# Fitting an antibody to an ABM domain-containing protein

The antibody Fv studied here covers a surface of an ABM domain-containing protein where helices and loops meet strands. Much of this patch is nonpolar, though it includes glutamate and arginine side chains. None of these binders has been made or tested; structures and outcomes alike are computed.

Target sequence: MPLPETNDAGRGSVMFVNRFTLSGSAEDFEAAFAGTAEFLCRRPGFRWHTLLVPAETGHRAAGTRPQYVNVAVWDDEASFRAALAHPNFPAHAAALRALSTSEPALYRHRQVRVAPDVPAPSGPGGWSV

Starting binder: VH: QVQLQESGPGLVKPSETLSLTCTVSGFSSIFDSYHWVRQAPGKGLEWLGVIYVTGSTVYNTPFTSRLTISVDTSKNQFSLKLSSVTAADTAVYYCARLEYTYFDHWGQGTLVTVSS VL: EIVLTQSPDFQSVTPKEKVTITCRASQSVEKIFHWYQQKPDQSPKLLIKHATTLESGIPSRFSGSGSGTDFTLTINSLEAEDAATYYCQQSKSQLLTFGQGTKLEIK

Predicted structure:
């Protein structure tokens, strides 16, 4: 089944996924990322984010570098683009680029499921799409 | 370094569709956007619209009914179609890349003349 | 729509003079505002980004100032190669706009 194409930046929430491969220390990266996240979380249309590490490291092939994944949800693509247009964003991007390479991508929701008997969390960082 | 090159017919008859392609010399980040800007002879720059690698577009208000911008990332190309052209659409057409909020790379421009 | 109005439209200047070009926005664009140079038969070239930051490779005789609605491009000690048309541009709105242009000619 082919996926529908989209050409409307204003429709529905979007999920930003960025995978980082570190070239600097994890401590320095987390500090720089926290500064970037503090800036972005104040932009209009930001919903939530989480910075992830692999839960299991024992099965990783030798020679793989430490990786982080950021998942962030925005009200729409326009809000995401407006945050990137802020004059202070380039300095945050440069700080992370000094410590890592990354593979950013923007996604739209195709399917969302929540367990039928689990109450949805509320407040900051809840499970909202 | 990113390079952009416009291509397409230089002459279009009134009421027909103007069609241009911009070839980009490399894949870009989702942080960048790709734009069409035109300049009528002896006049200033006029922004037409933008496309993101996601396929999302924004068109300048006077063009919303006539303008279509599309992208084919597998060919490193984005394109412009402007329907129902008149002599007022005669211009040099530029493709350009926006980094954050400013145009850091421009194509060389291509003159399109709308004439019978 | 955010309208950018440049002044002057045209100026004939002598080399080594200081030149000031202004651009006024119909509403605040904060610092999401840029200057371009376009020489005859050439594509525009970015000069100044975010109102005040000089683009790499641009001579230091160019400078920019302003925030909000009132912006200035200054060329200290103009050189013959600076004969061009200058444009301001904003991206505060998703509908990007340019000023009408300021043409500088060198005597």
């Amino acid at each position: 089944m082919p996926l529908p194409e989209t050409n409307d930046a204003g429709r529905g929430s979007v999920m930003f996924v960025n995978r980082f491969t570190l070239s600097g220390s994890a401590e320095d990266f987390e500090a720089a990322f926290a500064g970037t996240a503090e800036f972005l979380c104040r932009r209009p249309g930001f919903r939530w984010h989480t910075l992830l590490v692999p839960a299991e490291t024992g099965h990783r092939a030798a020679g793989t570098r430490p990786q982080y994944v950021n998942v962030a949800v925005w009200d729409d693509e326009a809000s995401f683009r407006a945050a990137l247009a802020h004059p202070n964003f380039p300095a945050h991007a440069a700080a992370l680029r000094a410590l890592s390479t990354s593979e950013p991508a923007l996604y739209r929701h195709r399917q969302v499921r929540v367990a039928p008997d689990v109450p949805a969390p509320s407040g900051p960082g809840g499970w909202s799409v | 370094q990113v390079q952009l090159q416009e291509s397409g017919p230089g002459l279009v008859k009134p009421s027909e569709t103007l069609s241009l392609t911009c070839t980009v010399s490399g894949f870009s980040s989702i942080f960048d956007s790709y734009h069409w800007v035109r300049q009528a002879p002896g006049k200033g720059l006029e922004w037409l619209g933008v496309i993101y690698v996601t396929g999302s577009t924004v068109y300048n208000t006077p063009f919303t009914s006539r303008l279509t911008i599309s992208v084919d990332t597998s060919k490193n190309q984005f394109s412009l179609k402007l329907s129902s052209v008149t002599a007022a659409d005669t211009a040099v057409y530029y493709c350009a890349r926006l980094e954050y909020t400013y145009f850091d790379h421009w194509g060389q421009g291509t003159l399109v003349t709308v004439s019978s | 729509e955010i309208v950018l109005t440049q002044s002057p439209d045209f100026q004939s200047v002598t080399p080594k003079e200081k030149v000031t070009i202004t651009c006024r926005a119909s509403q605040s664009v904060e610092k999401i505002f840029h200057w371009y140079q376009q020489k005859p038969d050439q594509s525009p070239k970015l000069l100044i980004k975010h109102a005040t930051t000089l683009e790499s490779g641009i001579p230091s005789r160019f400078s920019g100032s302003g925030s909000g609605t009132d912006f200035t491009l200054t060329i200290n000690s103009l050189e013959a190669e600076d004969a061009a048309t200058y444009y301001c541009q904003q991206s505060k709105s998703q509908l990007l706009t340019f000023g009408q242009g300021t043409k500088l000619e060198i005597k």

HC and LC mark the binder's heavy and light chains, each numbered sequentially. At the start, HC I30 and HC F31 lie against the target's strands, HC T54 and HC S56 hydrogen-bond to target E77, and HC Y100 rests on target F89 and P90. Each mutant is built from and compared with the reference, the best design so far.

## HC I30→E/T54→E

For binding, is this mutant an upgrade or a downgrade?

Prediction: A downgrade. HC I30 nestles among target F16, F80, P104, A105 and L106, while HC T54 bonds to target E77. The mutant cannot be placed reliably, but burying one negative charge and setting another beside a glutamate could both be costly.

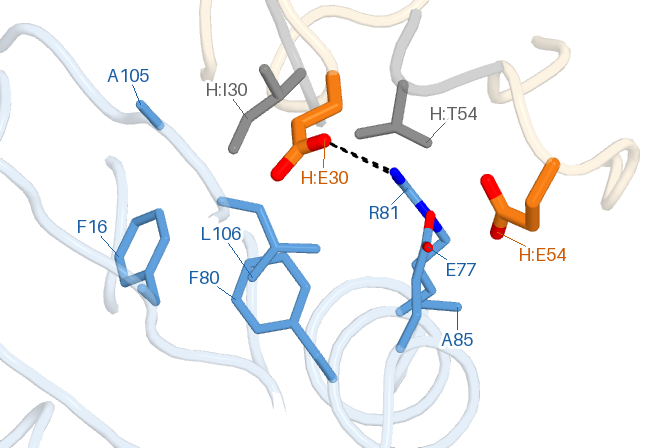
HC I30→E/T54→E near target F16, E77 and L106, with old side chains gray, new ones orange and target residues blue. In every panel, a dashed line is a polar contact in that particular model; the description keeps to bonds found in a majority of the models.

## HC G55→S/T101→Q

How do these replacements alter recognition of the target?

Prediction: Recognition worsens. HC G55 has no steady contact, and HC T101 touches target A85. The mutant's position is uncertain. Glutamine may be too long here, or CDR-H2 may need glycine's flexibility.

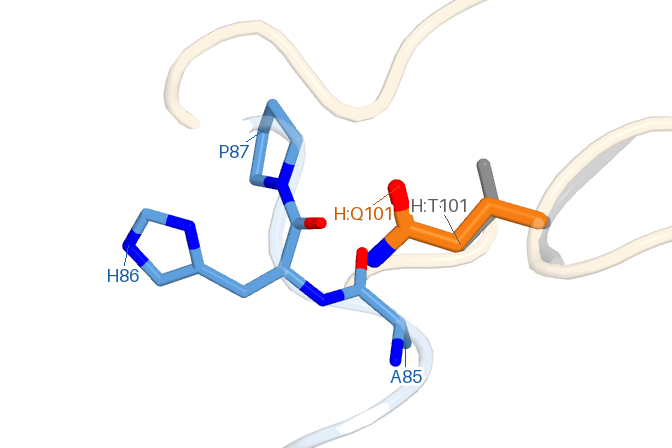
HC T101→Q overlaid on the reference pose, near target A85, H86 and P87.

## HC F31→L/T54→S

Keep or toss this pair, binding-wise?

Prediction: Toss; binding worsens. HC F31 meets target F16, L84 and P104, and HC T54 leans on target L106. Both replacements remove nonpolar surface, though no dependable pose shows which matters.

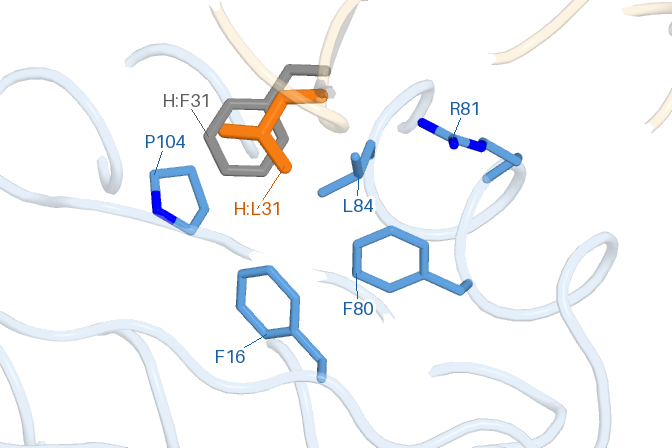
HC F31→L among target F16, L84 and P104.

## HC F31→L

Is this replacement alone an upgrade or a downgrade?

Prediction: A downgrade. The complex is again uncertain. In this background, leucine apparently cannot stand in for the aromatic ring against target F16, L84 and P104.

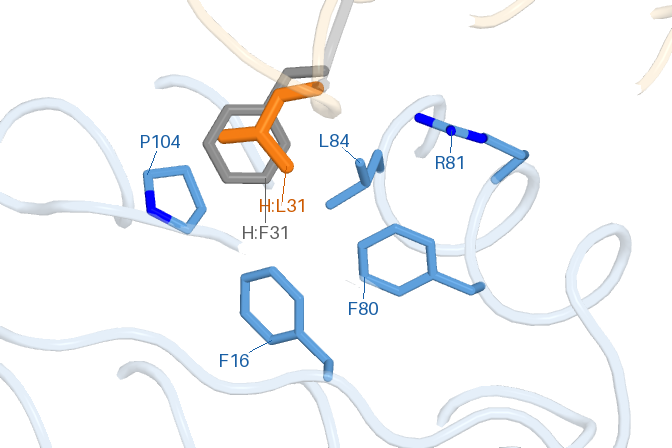
HC F31→L beside target F16, F80, L84 and P104.

## HC I30→V

How does valine in this CDR-H1 position alter recognition?

Prediction: Recognition improves, and this mutant becomes the reference. HC V30 keeps the backbone hydrogen bond to target R81 and still touches target F16, F80, P104 and A105, losing L106 in this model. Branched like isoleucine but one carbon smaller, it may sit more comfortably.

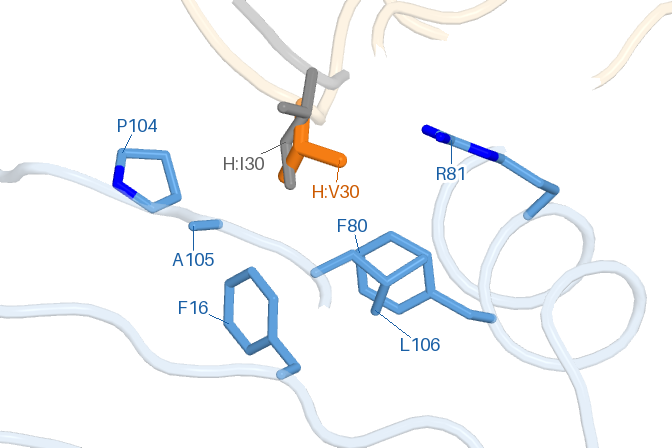
HC I30→V among target F16, F80, R81, P104 and L106.

## HC T54→S

Serine for threonine: keep or toss?

Prediction: Toss; binding worsens greatly. HC T54 hydrogen-bonds to target E77 and lies against it and target L106. The mutant has no trustworthy pose. Serine keeps the hydroxyl, so the missing methyl probably supplies packing or helps orient the bond.

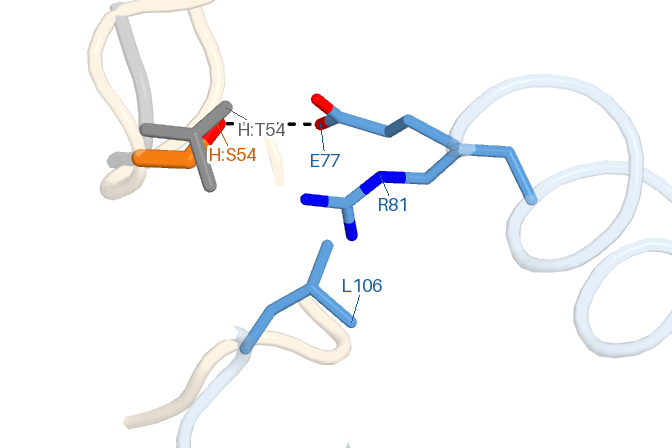
HC T54→S near target E77, R81 and L106.

## HC S29→R/T101→I

Do these replacements upgrade or downgrade binding?

Prediction: A large downgrade. HC S29 touches target P104, and HC T101 touches target A85. Bulkier side chains may crowd either spot, although the modelled complex is too uncertain to tell.

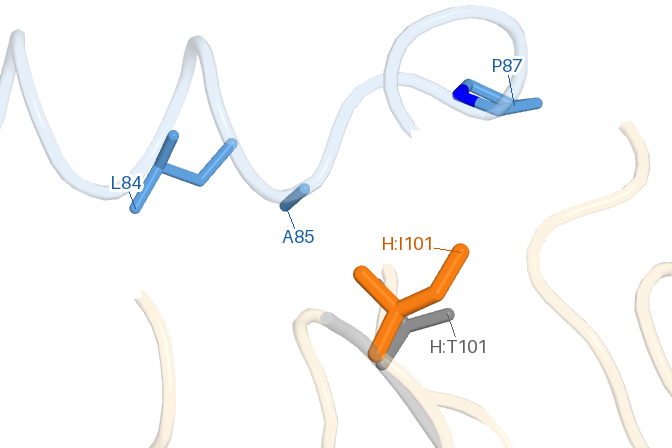
HC T101→I overlaid on the reference pose, near target L84, A85 and P87.

## HC Y52→D/E99→Q

What does this pair do to recognition?

Prediction: Recognition worsens sharply. HC Y52 lies along target R81, and HC E99 forms a salt bridge with target R97. No reliable placement emerges for the mutant; losing the ring, the bridging charge or both could be responsible.

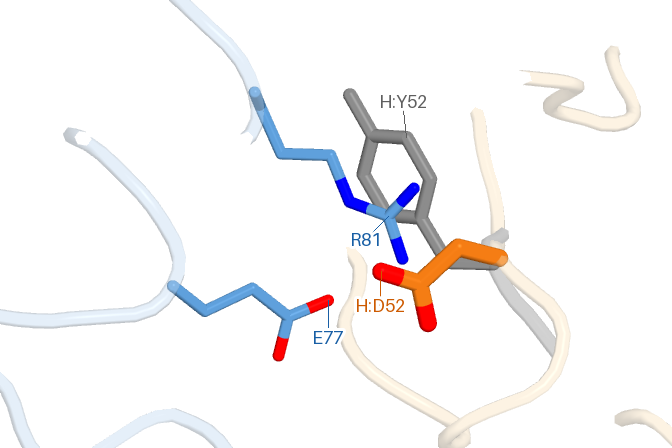
HC Y52→D overlaid on the reference pose, near target E77 and R81.

## HC Y52→L/Y100→R

Should we keep or toss this mutant?

Prediction: Toss; binding is much weaker. The rings removed are those meeting target R81 (HC Y52) and target F89, P90 and A93 (HC Y100). HC Y100 also hydrogen-bonds to target R97, which an arginine might repel, but the new contacts cannot be read with confidence.

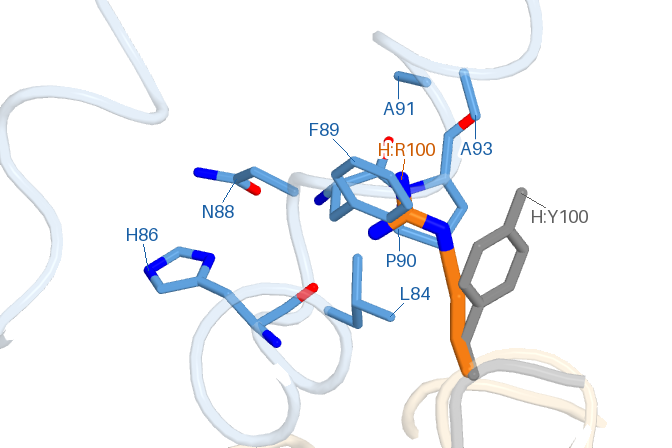
HC Y100→R overlaid on the reference pose, near target F89, P90 and A93.

## HC S28→L/LC H50→F

For binding, is this pair an upgrade or a downgrade?

Prediction: An upgrade, and both replacements join the reference. LC H50 only grazes target P90, whereas LC F50 settles against it, as aromatic rings often do with proline. HC position 28 has no steady contact before or after. The phenylalanine offers a plausible explanation, but neither replacement is tried alone.

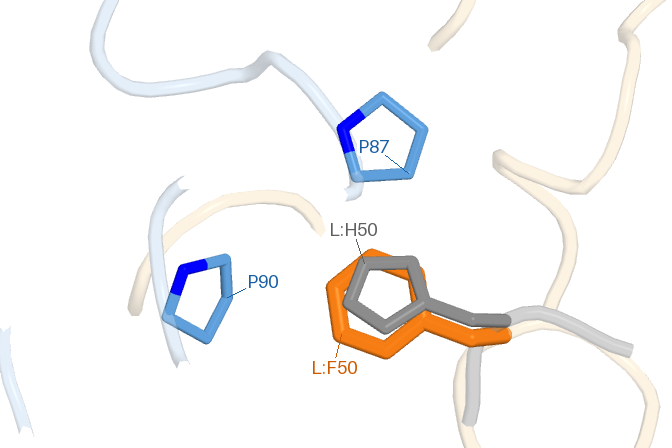
LC H50→F beside target P87 and P90.

## HC V30→I/T54→S

How does recognition respond to these replacements?

Prediction: It worsens. HC I30 adds contacts with target F16 and A105 that valine lacks in the current reference. HC S54 keeps its hydrogen bond to target E77 but no longer nestles against it, which again suggests a role for threonine's methyl.

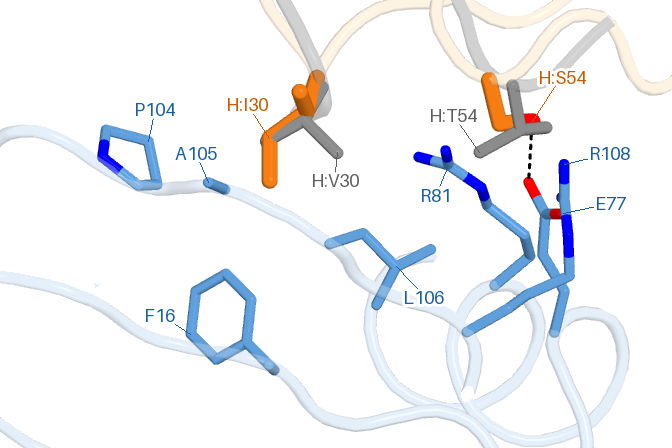
HC V30→I/T54→S near target F16, E77, A105 and L106.

## HC F31→L/T101→S

Binding-wise, keep or toss?

Prediction: Keep; binding improves, making this the reference. HC L31 still touches target F16 and P104 but loses L84. HC S101 stays against target A85, and HC Y100 gains contact with target A93. Since leucine alone fares worse in the starting design, the gain may depend on the serine or on the replacements already carried forward.

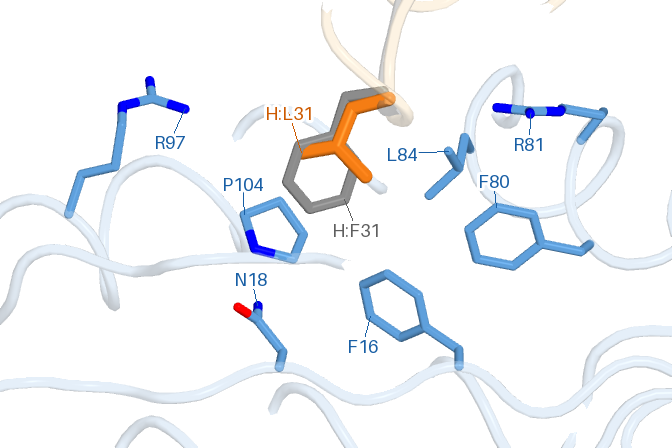
HC F31→L among target F16, F80, L84 and P104.

## HC V30→W/D32→G

Is this CDR-H1 pair an upgrade or a downgrade?

Prediction: A large downgrade. HC W30 retains the backbone bond to target R81 and contact with target A105 and L106, but loses P104. HC position 32 merely brushes target R81 either way. Tryptophan may be too bulky, and glycine may loosen the loop.

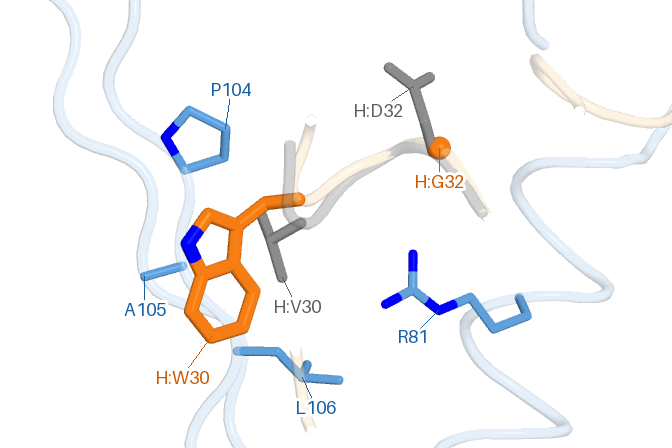
HC V30→W/D32→G near target R81, P104, A105 and L106.

## HC Y100→L/LC F50→W

How does this pair alter recognition?

Prediction: Recognition becomes far worse. HC L100 touches target F89 but loses P90, A93 and the hydrogen bond to R97, while HC S101 leaves target A85. LC W50 preserves the contacts with target P87 and P90, so suspicion falls on losing tyrosine's reach and hydroxyl.

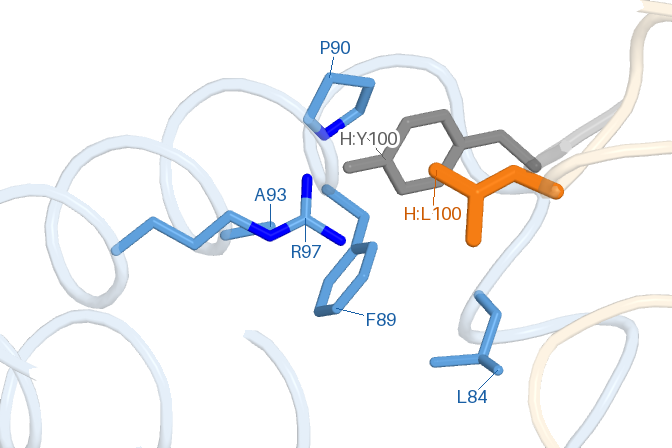
HC Y100→L near target F89, P90, A93 and R97.

## HC Y100→L/LC I32→L

Leucine at both positions: keep or toss?

Prediction: Toss; binding falls steeply. HC L100 reaches target F89 and P90, but neither A93 nor R97. LC L32 still meets target P87, though LC F50 no longer does, and HC S101 loses target A85. A salt bridge gained between HC E99 and target R97 apparently cannot compensate.

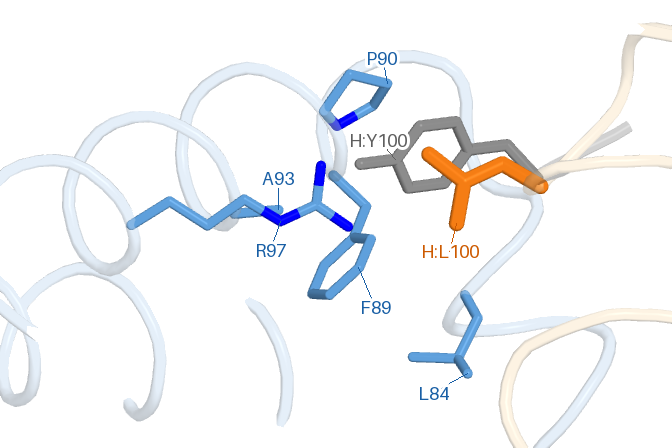
HC Y100→L beside target L84, F89, P90, A93 and R97.

## HC D32→E/LC I32→M

Are these longer side chains an upgrade or a downgrade?

Prediction: A downgrade. HC E32 skims target R81 as aspartate does, LC M32 reaches target A85 as well as P87, and HC E99 gains a salt bridge to target R97. These contacts do not explain the decline.

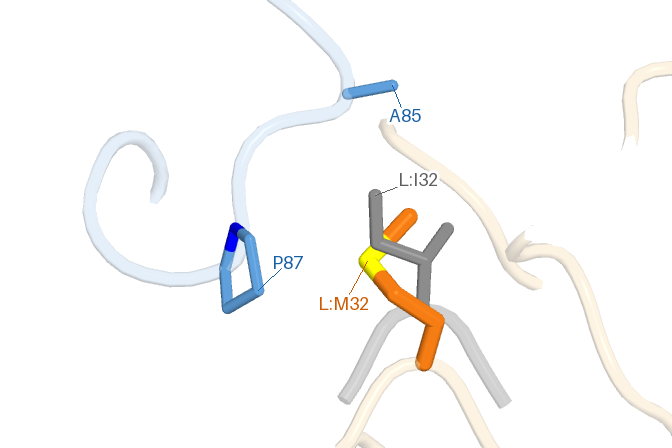
LC I32→M beside target A85 and P87.

## The design carrying HC S28→L/I30→V/F31→L/T101→S/LC H50→F

This reference is the best of the series. It is predicted to bind far better than the start, with moderate confidence in its modelled interface.

Final binder: VH: QVQLQESGPGLVKPSETLSLTCTVSGFLSVLDSYHWVRQAPGKGLEWLGVIYVTGSTVYNTPFTSRLTISVDTSKNQFSLKLSSVTAADTAVYYCARLEYSYFDHWGQGTLVTVSS VL: EIVLTQSPDFQSVTPKEKVTITCRASQSVEKIFHWYQQKPDQSPKLLIKFATTLESGIPSRFSGSGSGTDFTLTINSLEAEDAATYYCQQSKSQLLTFGQGTKLEIK

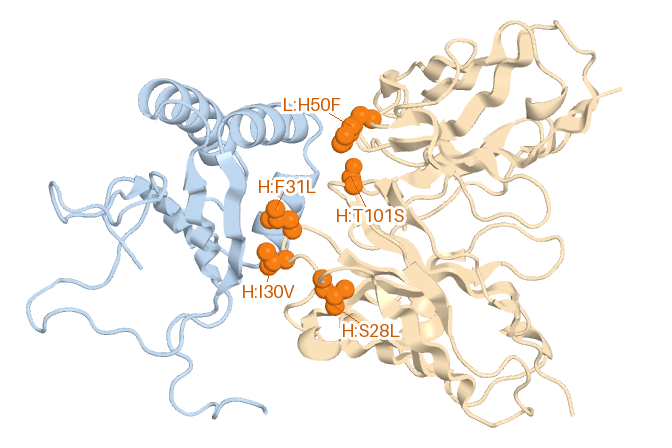
The whole final complex, with the target pale blue, the binder pale orange and side chains that differ from the start as orange spheres.

## What this target wants

Against the target's strands, the predictions favor moderately sized nonpolar side chains. HC V30 meets target P104, A105 and L106 while its backbone bonds to target R81. HC L31 covers target F16 and P104, though leucine is favored only alongside other replacements.

Near target E77, they favor hydrogen-bond donors, HC T54 and HC S56, with threonine preferred over serine at HC position 54. Aromatic rings carry much of the rest: HC Y52 along target R81, LC F50 on target P87 and P90, and HC Y100 across target F89, P90 and A93, with a hydrogen bond to R97. Small HC S101 meets target A85, and nonpolar LC I32 meets target P87.

The predictions disfavor charge or great bulk at HC position 30, an acid facing target E77, larger side chains at HC position 101, and loss of either contacting tyrosine. These warnings come from paired replacements, so each is less certain than the preference for HC V30 over isoleucine or HC T54 over serine.